The target, the chemotaxis protein CheA (possibly one domain of it), had this sequence: MRFSEWEKDIFREASNIAISHGITSLSQMLGEPIEMEVPEVYMIKRAEFLKTLAENGISKSFVVMFNITEGLNGLAILQFPQKSATALAAVLMGMDPSQIEELDEMGKSAIMEVGNILISVYTDILSTLIGESVSLTPPIPASTLYDVEKELASGDLKDIENVVMFKNKFKKTELGIESYFYLVPTQASLEKIISRLEKEVKEG

The starting binder, a nanobody of 116 residues, had this one: EVQLVESGGGLVQAGGSLGLSCSASGLNFGLYKNGWYRQAPGKQREFVARISFRGRITYADTVKGRFTISRDNAKNTVYLQMNSLKPEDTAVYYCSSKFFGAPPYWGQGTLVTVSS

The predicted pose of the binder on its target:
């Protein structure tokens, strides 16, 4: 299953709507004007999702998971690859990125503040598309691929084959911050998203 | 910033015609349901016409056959051609753009007065 070009355009427009508020908060937090690029959206297979997650790093990056409890059901995952997490932490803590080899608890906490803003952006995108509020549990940190696989093995997620991936970059002169957001929906939730997109075409 | 600006309102004799337009900025207009609503003095705002992002058109029963909605996505503009106007068509006409479950955007309105 792949998104069509018009479905990608829909996600881009939903992203533009959601980003306007999140960018202001990020700029205030980072102390500089910052421009979040419109995310690229992909439908990828479970195997490619796990490969991407691992290649971006888990033990030396920032990864948090969320269960989705309203509007949709499934798992959401926010990842900053190691260099992005390090760069972000350095800015937030007033340090040079080269001074940070690994994230300590203060660095992780600082990054999570930015993470909360991004999560609001992505839940707004989803809420807009399905016409219902989307809610997440408090974050569940992931330090290993096993932590992620354990969450995927529970309940209705064990047979999920399709993952929605949002890949985003922040425009800032020297930081090069990237983020990945993964939506691992239950089959029913995936069908809800696709049905809503198709409804707009047919009734449209 | 999203803005919708209506134009083309005015005074017209019963049986006459009038064309409205609504220019949009700050959005990818073609992905929205774009439409017209109207509000007569002392009445609630009512649906007139809508064109979806794929171009499906819906009209209120009271205007079918007399009004035509159209859209130019390249100009971010939606049009309402009103023919065979009646005094009961007198209202402030509002442009609306709606994207999925997001709240709709509204213009400020343009007054249409149809004299008997």
């Amino acid at each position: 299953m792949r998104f069509s070009e018009w479905e990608k355009d829909i996600f881009r427009e939903a992203s533009n709507i959601a980003i306007s508020h999140g960018i202001t908060s990020l700029s205030q937090m980072l102390g500089e004007p910052i421009e979040m690029e419109v995310p690229e959206v992909y439908m990828i297979k479970r195997a490619e999702f796990l490969k991407t997650l691992a290649e971006n790093g888990i033990s030396k990056s920032f990864v948090v998971m969320f269960n989705i409890t309203e509007g949709l059901n499934g798992l959401a995952i926010l990842q900053f690859p190691q260099k992005s997490a390090t760069a972000l932490a350095a800015v937030l803590m007033g340090m040079d990125p080269s001074q940070i080899e690994e994230l300590d608890e203060m660095g992780k906490s600082a990054i999570m503040e930015v993470g909360n803003i991004l999560i609001s952006v992505y839940t707004d995108i989803l809420s807009t598309l399905i016409g219902e509020s989307v809610s997440l549990t408090p974050p569940i940190p992931a330090s290993t691929l096993y932590d992620v696989e354990k969450e995927l093995a529970s309940g209705d997620l064990k047979d999920i084959e399709n993952v929605v991936m949002f890949k985003n970059k922040f425009k800032k002169t020297e930081l090069g911050i990237e983020s990945y957001f993964y939506l691992v929906p239950t089959q029913a939730s995936l069908e809800k998203i696709i049905s809503r997109l198709e409804k707009e075409v047919k009734e449209g | 910033e999203v803005q919708l600006v209506e134009s083309g309102g005015g005074l017209v004799q019963a049986g006459g015609s009038l064309g409205l337009s609504c220019s949009a900025s700050g959005l990818n207009f073609g992905l929205y349901k774009n439409g017209w609503y109207r509000q007569a003095p002392g009445k609630q705002r009512e649906f007139v016409a809508r064109i979806s992002f794929r171009g499906r058109i819906t009209y209120a029963d009271t205007v079918k056959g007399r009004f035509t909605i159209s859209r130019d996505n390249a100009k971010n503009t939606v049009y309402l051609q009103m023919n065979s106007l009646k005094p009961e068509d007198t209202a402030v006409y509002y442009c609306s753009s709606k994207f999925f479950g997001a709240p709709p955007y509204w213009g400020q309105g343009t007054l249409v007065t149809v004299s008997s």

Residues were counted straight along each chain, so the nanobody numbers follow no antibody scheme.

The site drew on three stretches of the target: a helix from Trp6 to Ile17, a short segment from Ser127 to Gly131, and a tail from Arg196 to Gly204. It offered greasy residues such as Ile10, Ile17 and Leu129, ringed by acids: Asp9, Glu13, Glu200 and Glu203. The starting nanobody met it with all three of its binding loops. In the first loop, the binder's Lys33 formed a salt bridge with the target's Glu200. In the second, the binder's Phe53 lay against the target's Trp6, Glu200 and Val201. In the third, the binder's Phe99 and Phe100 covered much of the greasy surface.

Everything that follows, structures and changes in binding alike, came out of computation; nothing was measured at the bench.

Variant 1: Phe53 to Pro

The first replacement, Phe53 to Pro, fell in the binder's second loop. Computed for Phe53 to Pro: tighter binding to the target. It became the reference. Phe53 had touched the target's Trp6, Glu200 and Val201; Pro53 kept Trp6 and Val201. Nearby, the binder's Arg54 gained a backbone-to-backbone hydrogen bond with the target's Val201, while Arg56 lost its hydrogen bond to the backbone of Lys202. A plausible reading is that a small nonpolar residue was enough beside Trp6 and Val201.

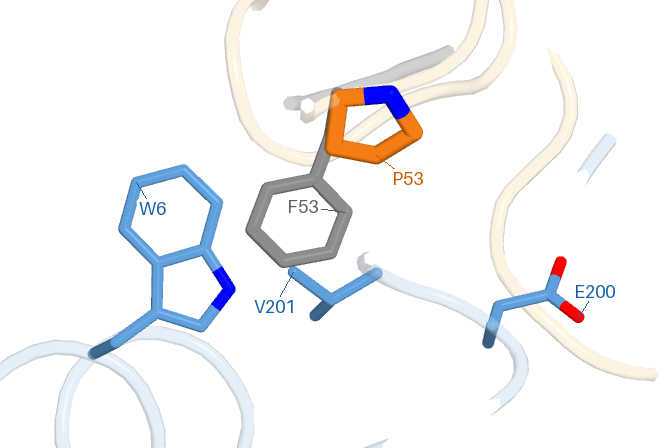
Phe53 to Pro, with the old side chain in gray, the new one in orange, and the target's Trp6, Glu200 and Val201 in blue. Only one of the repeated predictions is pictured each time, with dashes for its possible hydrogen bonds; the text goes by what most predictions agree on, which may be fewer bonds.

Variant 2: Leu31 to Ala, Arg54 to Lys, Arg56 to Gly

Next came three replacements at once: Leu31 to Ala in the first loop, and Arg54 to Lys and Arg56 to Gly in the second. Binding to the target was what was assessed, and this variant was predicted to bind more strongly than the reference. All three were carried forward. Ala31 kept only Glu13 of the four target residues Leu31 had touched, losing Trp6, Asp9 and Ile10. Lys54 held on to Val201 and Lys202 and added Trp6. Gly56 only grazed the target's Lys202 and Gly204, where Arg56 had rested on Glu203. Elsewhere, the binder's Asn28 and Thr58 gained hydrogen bonds, to Asp9 and to the backbone of Gly204. Losing a positive charge beside the target's Lys202 may have helped, but the three changes were never separated.

Variant 3: Asn28 to Thr, Lys33 to Arg, Gly101 to Phe

This variant combined Asn28 to Thr and Lys33 to Arg in the first loop with Gly101 to Phe in the third. Once all three were in the sequence, affinity was predicted to be lower, so the reference stood. Thr28 bonded to the target's Glu13, where Asn28 had bonded to Asp9. Arg33 kept the salt bridge with Glu200 and also bonded to that residue's backbone. Phe101 preserved the backbone pairing with Thr128 and spread onto Thr128, Ile130, Gly131 and Arg196. On paper the interface had grown, so the contacts did not explain the result.

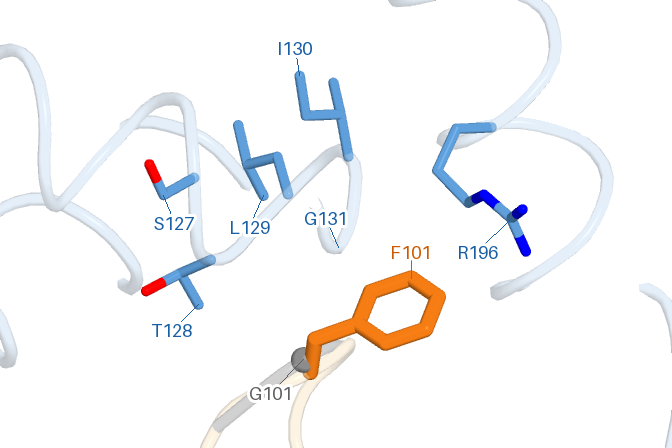
Gly101 to Phe, near the target's Ser127, Thr128, Leu129, Ile130, Gly131 and Arg196.

Variant 4: Ile57 to Thr

A single replacement followed in the second loop, Ile57 to Thr. The binder bearing Ile57 to Thr was predicted to engage the target about as tightly as the reference did, and it was not adopted. Both Ile57 and Thr57 made only glancing contact with the target's Gly204. The one change elsewhere was that the binder's Ser52 now touched Glu203. With so little contact at stake, trading a greasy side chain for a small polar one probably had little to act on.

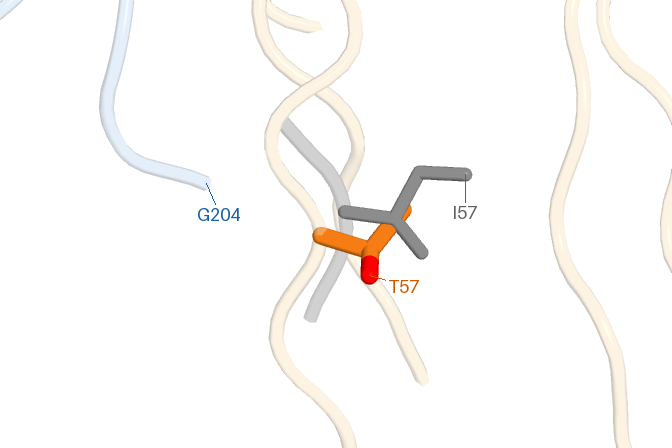
Ile57 to Thr, beside the target's Gly204.

Variant 5: Pro53 to Ile, Ile57 to Tyr, Phe100 to Tyr

Here the second loop took Pro53 to Ile and Ile57 to Tyr, while the third took Phe100 to Tyr. Computed for the three together: far weaker binding to the target. The reference was kept. In it, Pro53 had rested on the target's Val201, Ile57 had skimmed Gly204, and Phe100 had covered Ile10, Thr128, Leu129, Leu197 and Glu200. For the variant, the model settled on no trustworthy placement, so there were no new contacts to compare. Adding a polar hydroxyl at position 100, against a largely greasy patch, may have contributed, but nothing here isolated it.

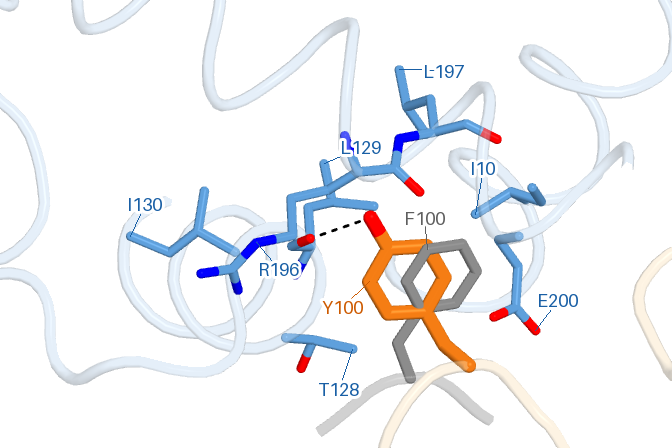
Phe100 to Tyr, near the target's Ile10, Thr128, Leu129, Ile130, Arg196, Leu197 and Glu200.

Variant 6: Asn28 to Tyr, Arg50 to Thr, Phe100 to Leu

One replacement fell in each loop: Asn28 to Tyr, Arg50 to Thr and Phe100 to Leu. Binding to the target was again the test, and the variant was predicted to bind far less strongly than the reference, which stayed in place. Tyr28 kept the hydrogen bond to the target's Asp9 and gained one from its backbone to Glu13. Thr50 only brushed Gly204, where Arg50 had rested firmly. Leu100 still reached Ile10, Thr128 and Glu200 but gave up Leu129 and Leu197. The binder's Thr58 also lost its contacts with Gly204. The smaller, non-aromatic side chain at 100 probably covered less greasy surface, though its share of the loss was unknown.

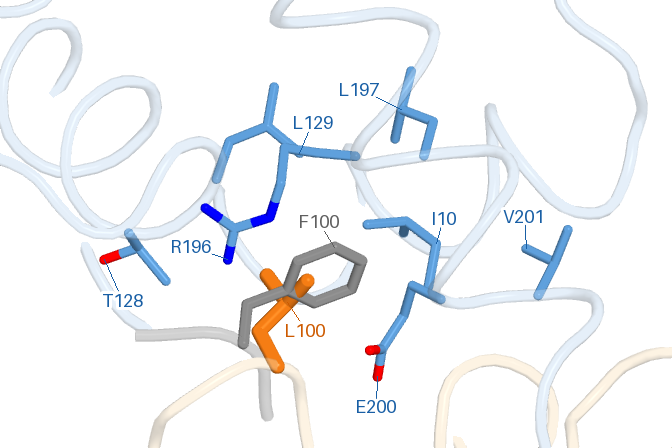
Phe100 to Leu, near the target's Ile10, Thr128, Leu129, Arg196, Leu197, Glu200 and Val201.

Variant 7: Thr58 to Lys

Thr58 to Lys, another single replacement, sat at the end of the second loop. Once Thr58 to Lys was in the sequence, affinity was predicted to be essentially unchanged, and the reference was retained. Thr58 had both touched the target's Gly204 and hydrogen-bonded to its backbone. Lys58 kept the touch and lost the bond. That one hydrogen bond, it seems, carried little weight in the prediction.

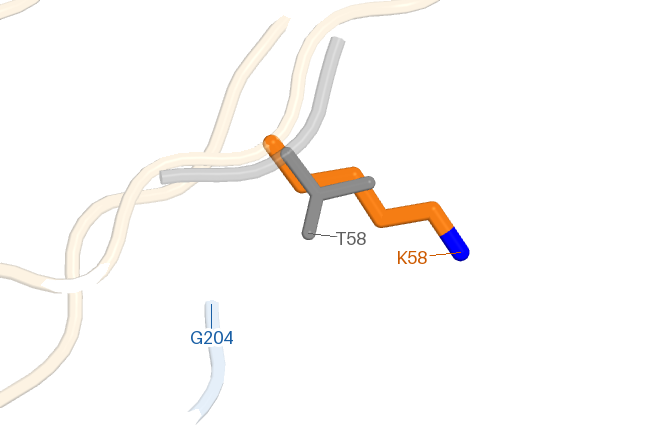
Thr58 to Lys, beside the target's Gly204.

Variant 8: Pro53 to Leu, Gly56 to Asp, Ala102 to Leu

The second loop received Pro53 to Leu and Gly56 to Asp, and the third received Ala102 to Leu. The binder bearing all three was predicted to engage the target far less tightly than the reference did, and none was kept. Leu53 actually gained contacts: a hydrogen bond from its backbone to the target's Trp6, and packing on Ile10 as well as Val201. Asp56 grazed only Lys202. Leu102, like Ala102, made slight contact with Ile17 and Thr128. Meanwhile the binder's Asn28 lost its bond to Asp9, and Lys33 its bond to the backbone of Glu203. Asp56 brought a negative charge to a region holding the target's Glu200 and Glu203, which may have been unfavorable, but the changes came as a set.

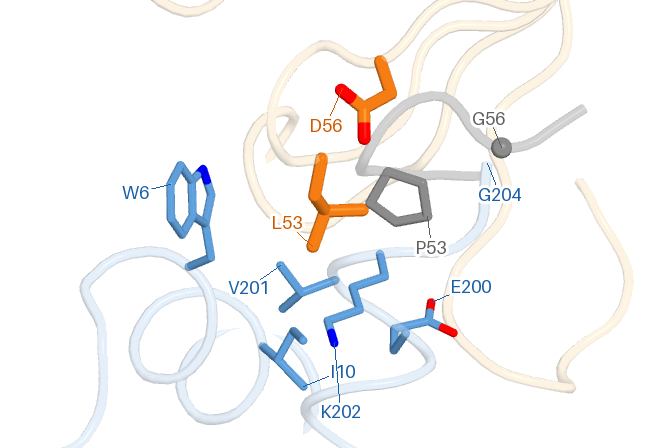
Pro53 to Leu and Gly56 to Asp, near the target's Trp6, Ile10, Glu200, Val201, Lys202 and Gly204.

Variant 9: Ala31 to Leu, Ser52 to Tyr, Phe99 to Leu

Again each loop changed once: Ala31 to Leu, Ser52 to Tyr and Phe99 to Leu. Computed for this trio: far weaker binding to the target. The reference held. There, Ala31 had touched the target's Glu13, Ser52 had hydrogen-bonded to the backbones of Val201 and Lys202, and Phe99 had covered Ile10, Glu13, Ala14, Ile17, Thr128 and Leu129. The variant gave no dependable placement, so the new side chains could not be assigned contacts. Two well-used residues, Ser52 and Phe99, had changed together, and the blame could not be divided.

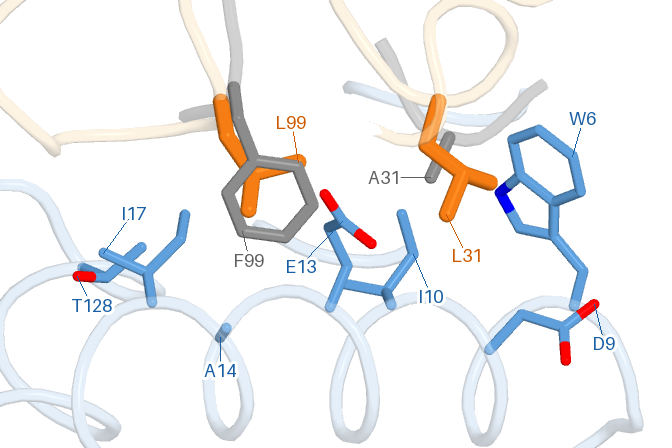
Phe99 to Leu and Ala31 to Leu, near the target's Trp6, Asp9, Ile10, Glu13, Ala14, Ile17 and Thr128.

Variant 10: Leu27 to Asn, Pro53 to Trp, Ile57 to Leu

This set joined Leu27 to Asn, at the start of the first loop, to Pro53 to Trp and Ile57 to Leu in the second. Judged on binding to the target, the variant was predicted to bind far less strongly than the reference, which carried on unaltered. Leu27 and Ile57 had been marginal, skimming the target's Glu13 and Gly204, and Pro53 had rested on Val201. No reliable placement emerged with the replacements, so the contacts could not say why. The bulk of Trp53 was one candidate, no more.

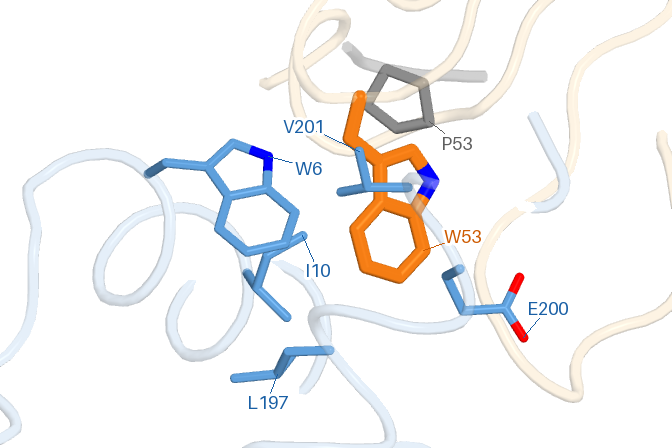
Pro53 to Trp, near the target's Trp6, Ile10, Leu197, Glu200 and Val201.

Variant 11: Phe99 to Ile

Phe99 to Ile tested one third-loop position on its own. Once Phe99 to Ile was in the sequence, affinity was predicted to be far lower, and the reference remained. Phe99 had touched six target residues; Ile99 kept Ile10 and Glu13 and lost Ala14, Ile17, Thr128 and Leu129. The binder's Gly101 also lost its backbone pairing with Thr128, and Asn28 lost its contacts with Asp9 and Glu13. The likeliest reading is that the smaller, non-aromatic side chain could not cover the same greasy surface.

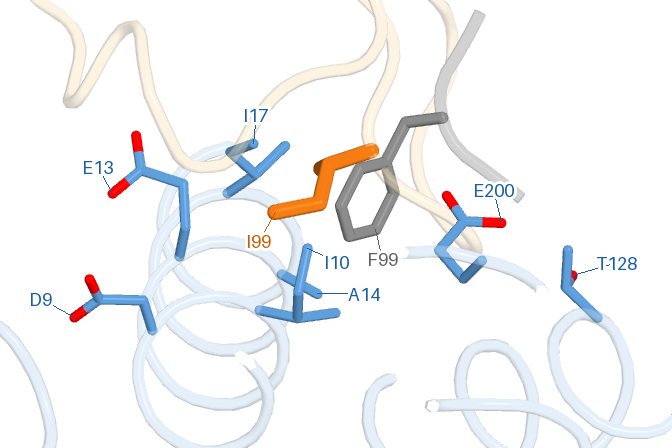
Phe99 to Ile, near the target's Asp9, Ile10, Glu13, Ala14, Ile17, Thr128 and Glu200.

Variant 12: Gly56 to Phe

Gly56 to Phe put a large ring into the second loop. The binder bearing Gly56 to Phe was predicted to engage the target less tightly than the reference did, so Gly56 stayed. Phe56 rested on the target's Lys202 and Glu203, which Gly56 had hardly approached. In exchange, the binder's Ser52 and Thr58 lost hydrogen bonds to the backbones of Lys202 and Gly204, and Lys54 came away from Lys202. A greasy ring beside charged residues was probably a poor trade for those polar contacts.

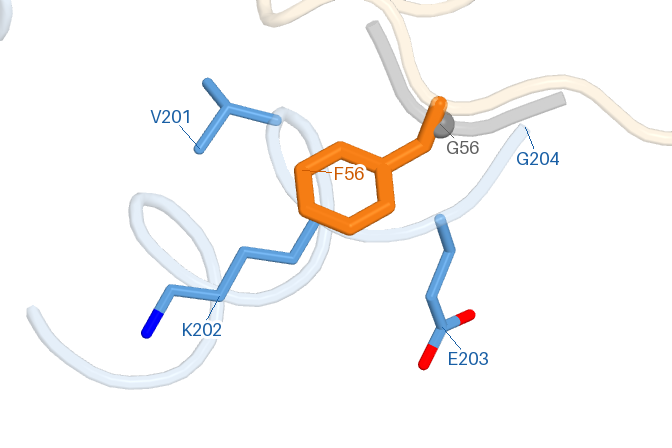
Gly56 to Phe, near the target's Val201, Lys202, Glu203 and Gly204.

Variant 13: Lys33 to Arg, Gly56 to Asp, Ile57 to Thr

Lys33 to Arg in the first loop was joined by Gly56 to Asp and Ile57 to Thr in the second. Computed for the combination: far weaker binding to the target. The reference was left alone. Arg33 kept the salt bridge with the target's Glu200 but lost the bond to the backbone of Glu203. Asp56 and Thr57 held no lasting contact, and the binder's Ser52 lost its hydrogen bonds to the backbones of Val201 and Lys202. Since Ile57 to Thr alone had made almost no difference, suspicion fell on the other two, perhaps on the added negative charge near Glu203.

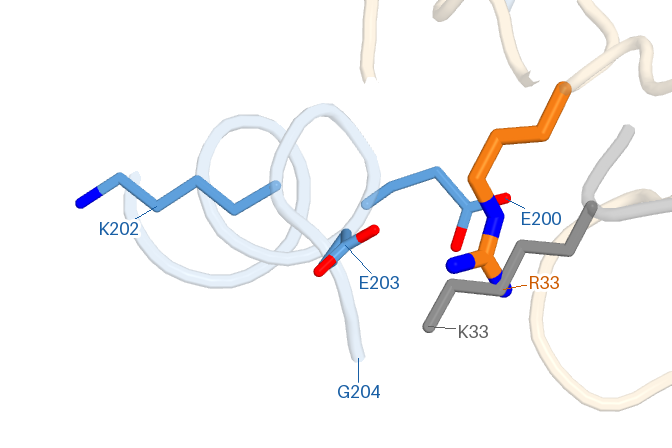
Lys33 to Arg, near the target's Glu200, Lys202, Glu203 and Gly204.

Variant 14: Gly101 to Leu

Gly101 to Leu returned to the third loop with a single change. On binding to the target, the variant was predicted to fall far below the reference, and Gly101 was kept. Leu101 preserved the backbone pairing with the target's Thr128 and even added contact with Gly131. The only listed loss was the binder's Asn28 bond to Asp9. That seemed too little to account for so large a drop, and the contacts left it unexplained.

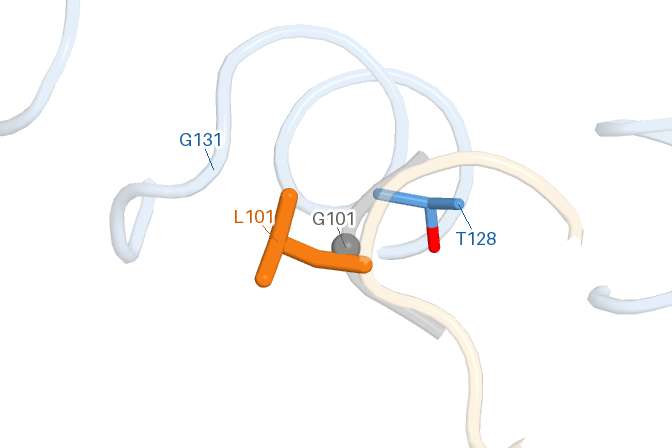
Gly101 to Leu, beside the target's Thr128 and Gly131.

Variant 15: Gly30 to Lys, Ala31 to Leu, Gly101 to Phe

Two replacements sat side by side in the first loop, Gly30 to Lys and Ala31 to Leu, with Gly101 to Phe in the third. Once all three were in the sequence, affinity was predicted to be higher, and the variant became the reference. Gly30 had made no lasting contact; Lys30 formed a salt bridge with the target's Asp9. Leu31 touched Trp6, Asp9, Ile10 and Glu13, where Ala31 had reached only Glu13. Phe101 kept the pairing with Thr128 and covered Thr128, Leu129, Ile130, Gly131 and Glu200. The binder's Asn28 gave up its side-chain bond to Asp9. Opposite charges at Lys30 and Asp9, plus more greasy contact, offered a sensible explanation, but for the set and not for any one member.

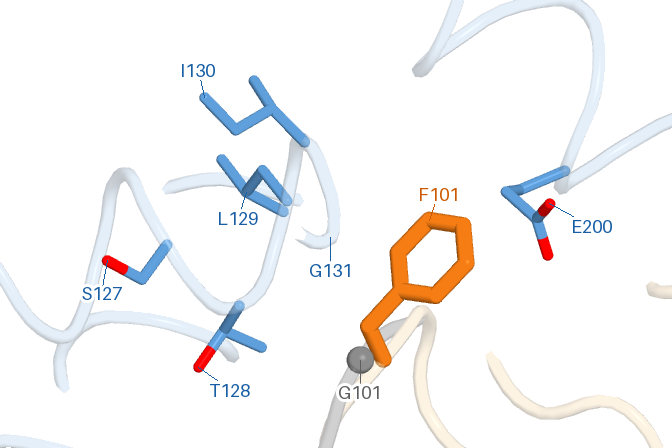
Gly101 to Phe, near the target's Ser127, Thr128, Leu129, Ile130, Gly131 and Glu200.

Variant 16: Tyr32 to Trp

Tyr32 to Trp exchanged one aromatic residue for another in the first loop. The binder bearing Tyr32 to Trp was predicted to engage the target about as tightly as the reference did, and it was not taken up. Trp32 kept both the hydrogen bond and the packing that Tyr32 had made with the target's Glu13, and added contact with Ile17. Both side chains are aromatic and able to hydrogen-bond, which probably accounts for the near tie.

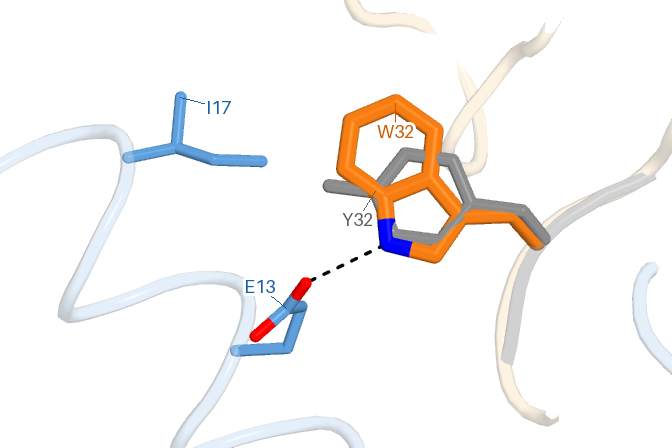
Tyr32 to Trp, beside the target's Glu13 and Ile17.

Variant 17: Lys30 to Arg, Gly56 to Val, Phe101 to Arg

One change came in each loop: Lys30 to Arg, Gly56 to Val and Phe101 to Arg. Computed for the three: far weaker binding to the target. The reference survived. Arg30 kept the salt bridge with the target's Asp9. Val56 touched Glu203 and Gly204, yet the binder's Ser52 and Thr58 lost hydrogen bonds to the backbones of Lys202 and Gly204. Arg101 kept Thr128 and Gly131 but lost Leu129, Ile130 and Glu200, and its positive charge lay close to the target's Arg196. That repulsion was a likely contributor, though not an isolated one.

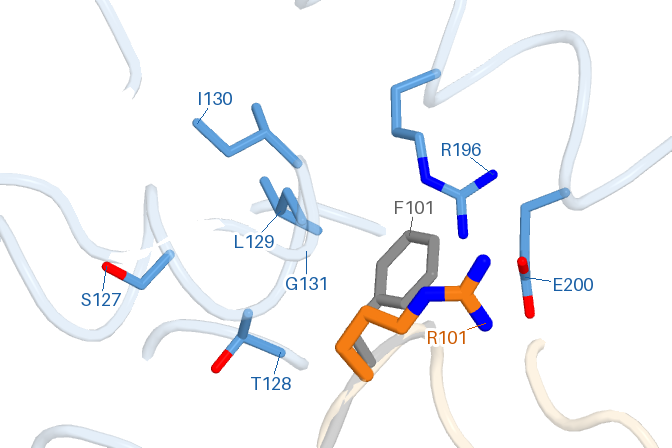
Phe101 to Arg, near the target's Ser127, Thr128, Leu129, Ile130, Gly131, Arg196 and Glu200.

Variant 18: Leu31 to Phe, Phe99 to Tyr, Phe101 to Tyr

Leu31 to Phe in the first loop came with Phe99 to Tyr and Phe101 to Tyr in the third. Tested for binding to the target, the variant was predicted to bind far less strongly than the reference. Phe31 kept the target's Trp6 and Asp9 but lost Ile10 and Glu13. Tyr99 gained a hydrogen bond to the backbone of Ile10 and lost Leu129; Tyr101 kept its contacts and added a bond to Glu200. The binder's Lys30 lost its salt bridge with Asp9, and Asn28 its backbone bond to Glu13. The new hydrogen bonds evidently did not make up for the losses, whichever replacement caused them.

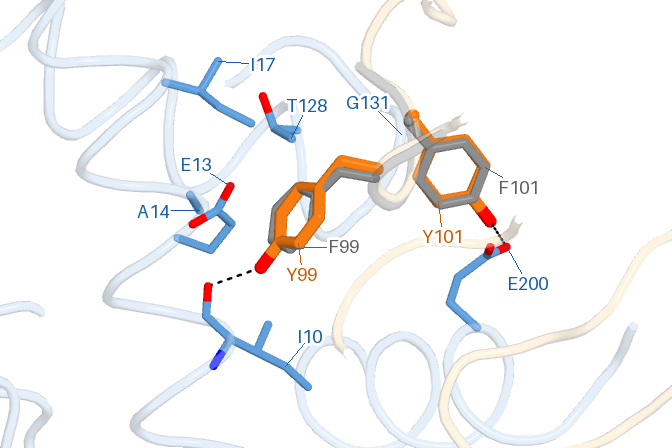
Phe99 to Tyr and Phe101 to Tyr, near the target's Ile10, Glu13, Ala14, Ile17, Thr128, Gly131 and Glu200.

What the target wanted

The best design overall was therefore variant 15, predicted to bind far more strongly than the starting nanobody. It differed from the start by Gly30 to Lys, Phe53 to Pro, Arg54 to Lys, Arg56 to Gly and Gly101 to Phe; position 31 had gone to Ala and come back to Leu. Its sequence was: EVQLVESGGGLVQAGGSLGLSCSASGLNFKLYKNGWYRQAPGKQREFVARISPKGGITYADTVKGRFTISRDNAKNTVYLQMNSLKPEDTAVYYCSSKFFFAPPYWGQGTLVTVSS

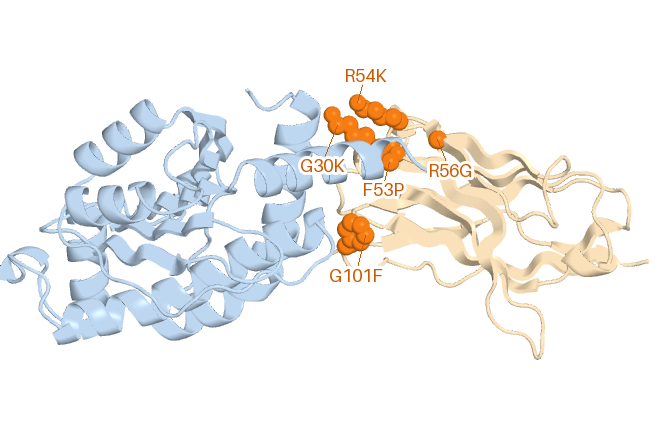
The whole final complex, with the target in pale blue, the binder in pale orange, and the side chains that differ from the start as orange spheres.

The predictions favored a greasy, aromatic third loop. Phe99 had the clearest support, since Ile alone there was costly; Leu and Tyr appeared only in losing sets. Phe100 looked similar, though its replacements were never tested alone. Position 101 was less settled: Phe appeared in one losing set and one winning set, Leu alone did badly, and Arg risked repulsion from the target's Arg196.

In the first loop, the predictions favored positive charge facing the target's acids: Lys33 toward Glu200 and, within the winning set, Lys30 toward Asp9. Leu31 added greasy contact in that same set, but Ala had also been part of an improvement. At position 32, either Tyr or Trp served.

In the second loop, Pro53 beat Phe53 directly, and the bulkier Ile, Leu and Trp appeared only in losing sets. Gly56 was best left small: Phe alone hurt, and Asp and Val came only with losses. Ser52 and Lys54 supplied hydrogen bonds along the target's tail, while positions 57 and 58 tolerated the single changes tried. The things to avoid, as far as these predictions go, were shrinking Phe99, filling position 56, and assuming that an added contact must mean tighter binding.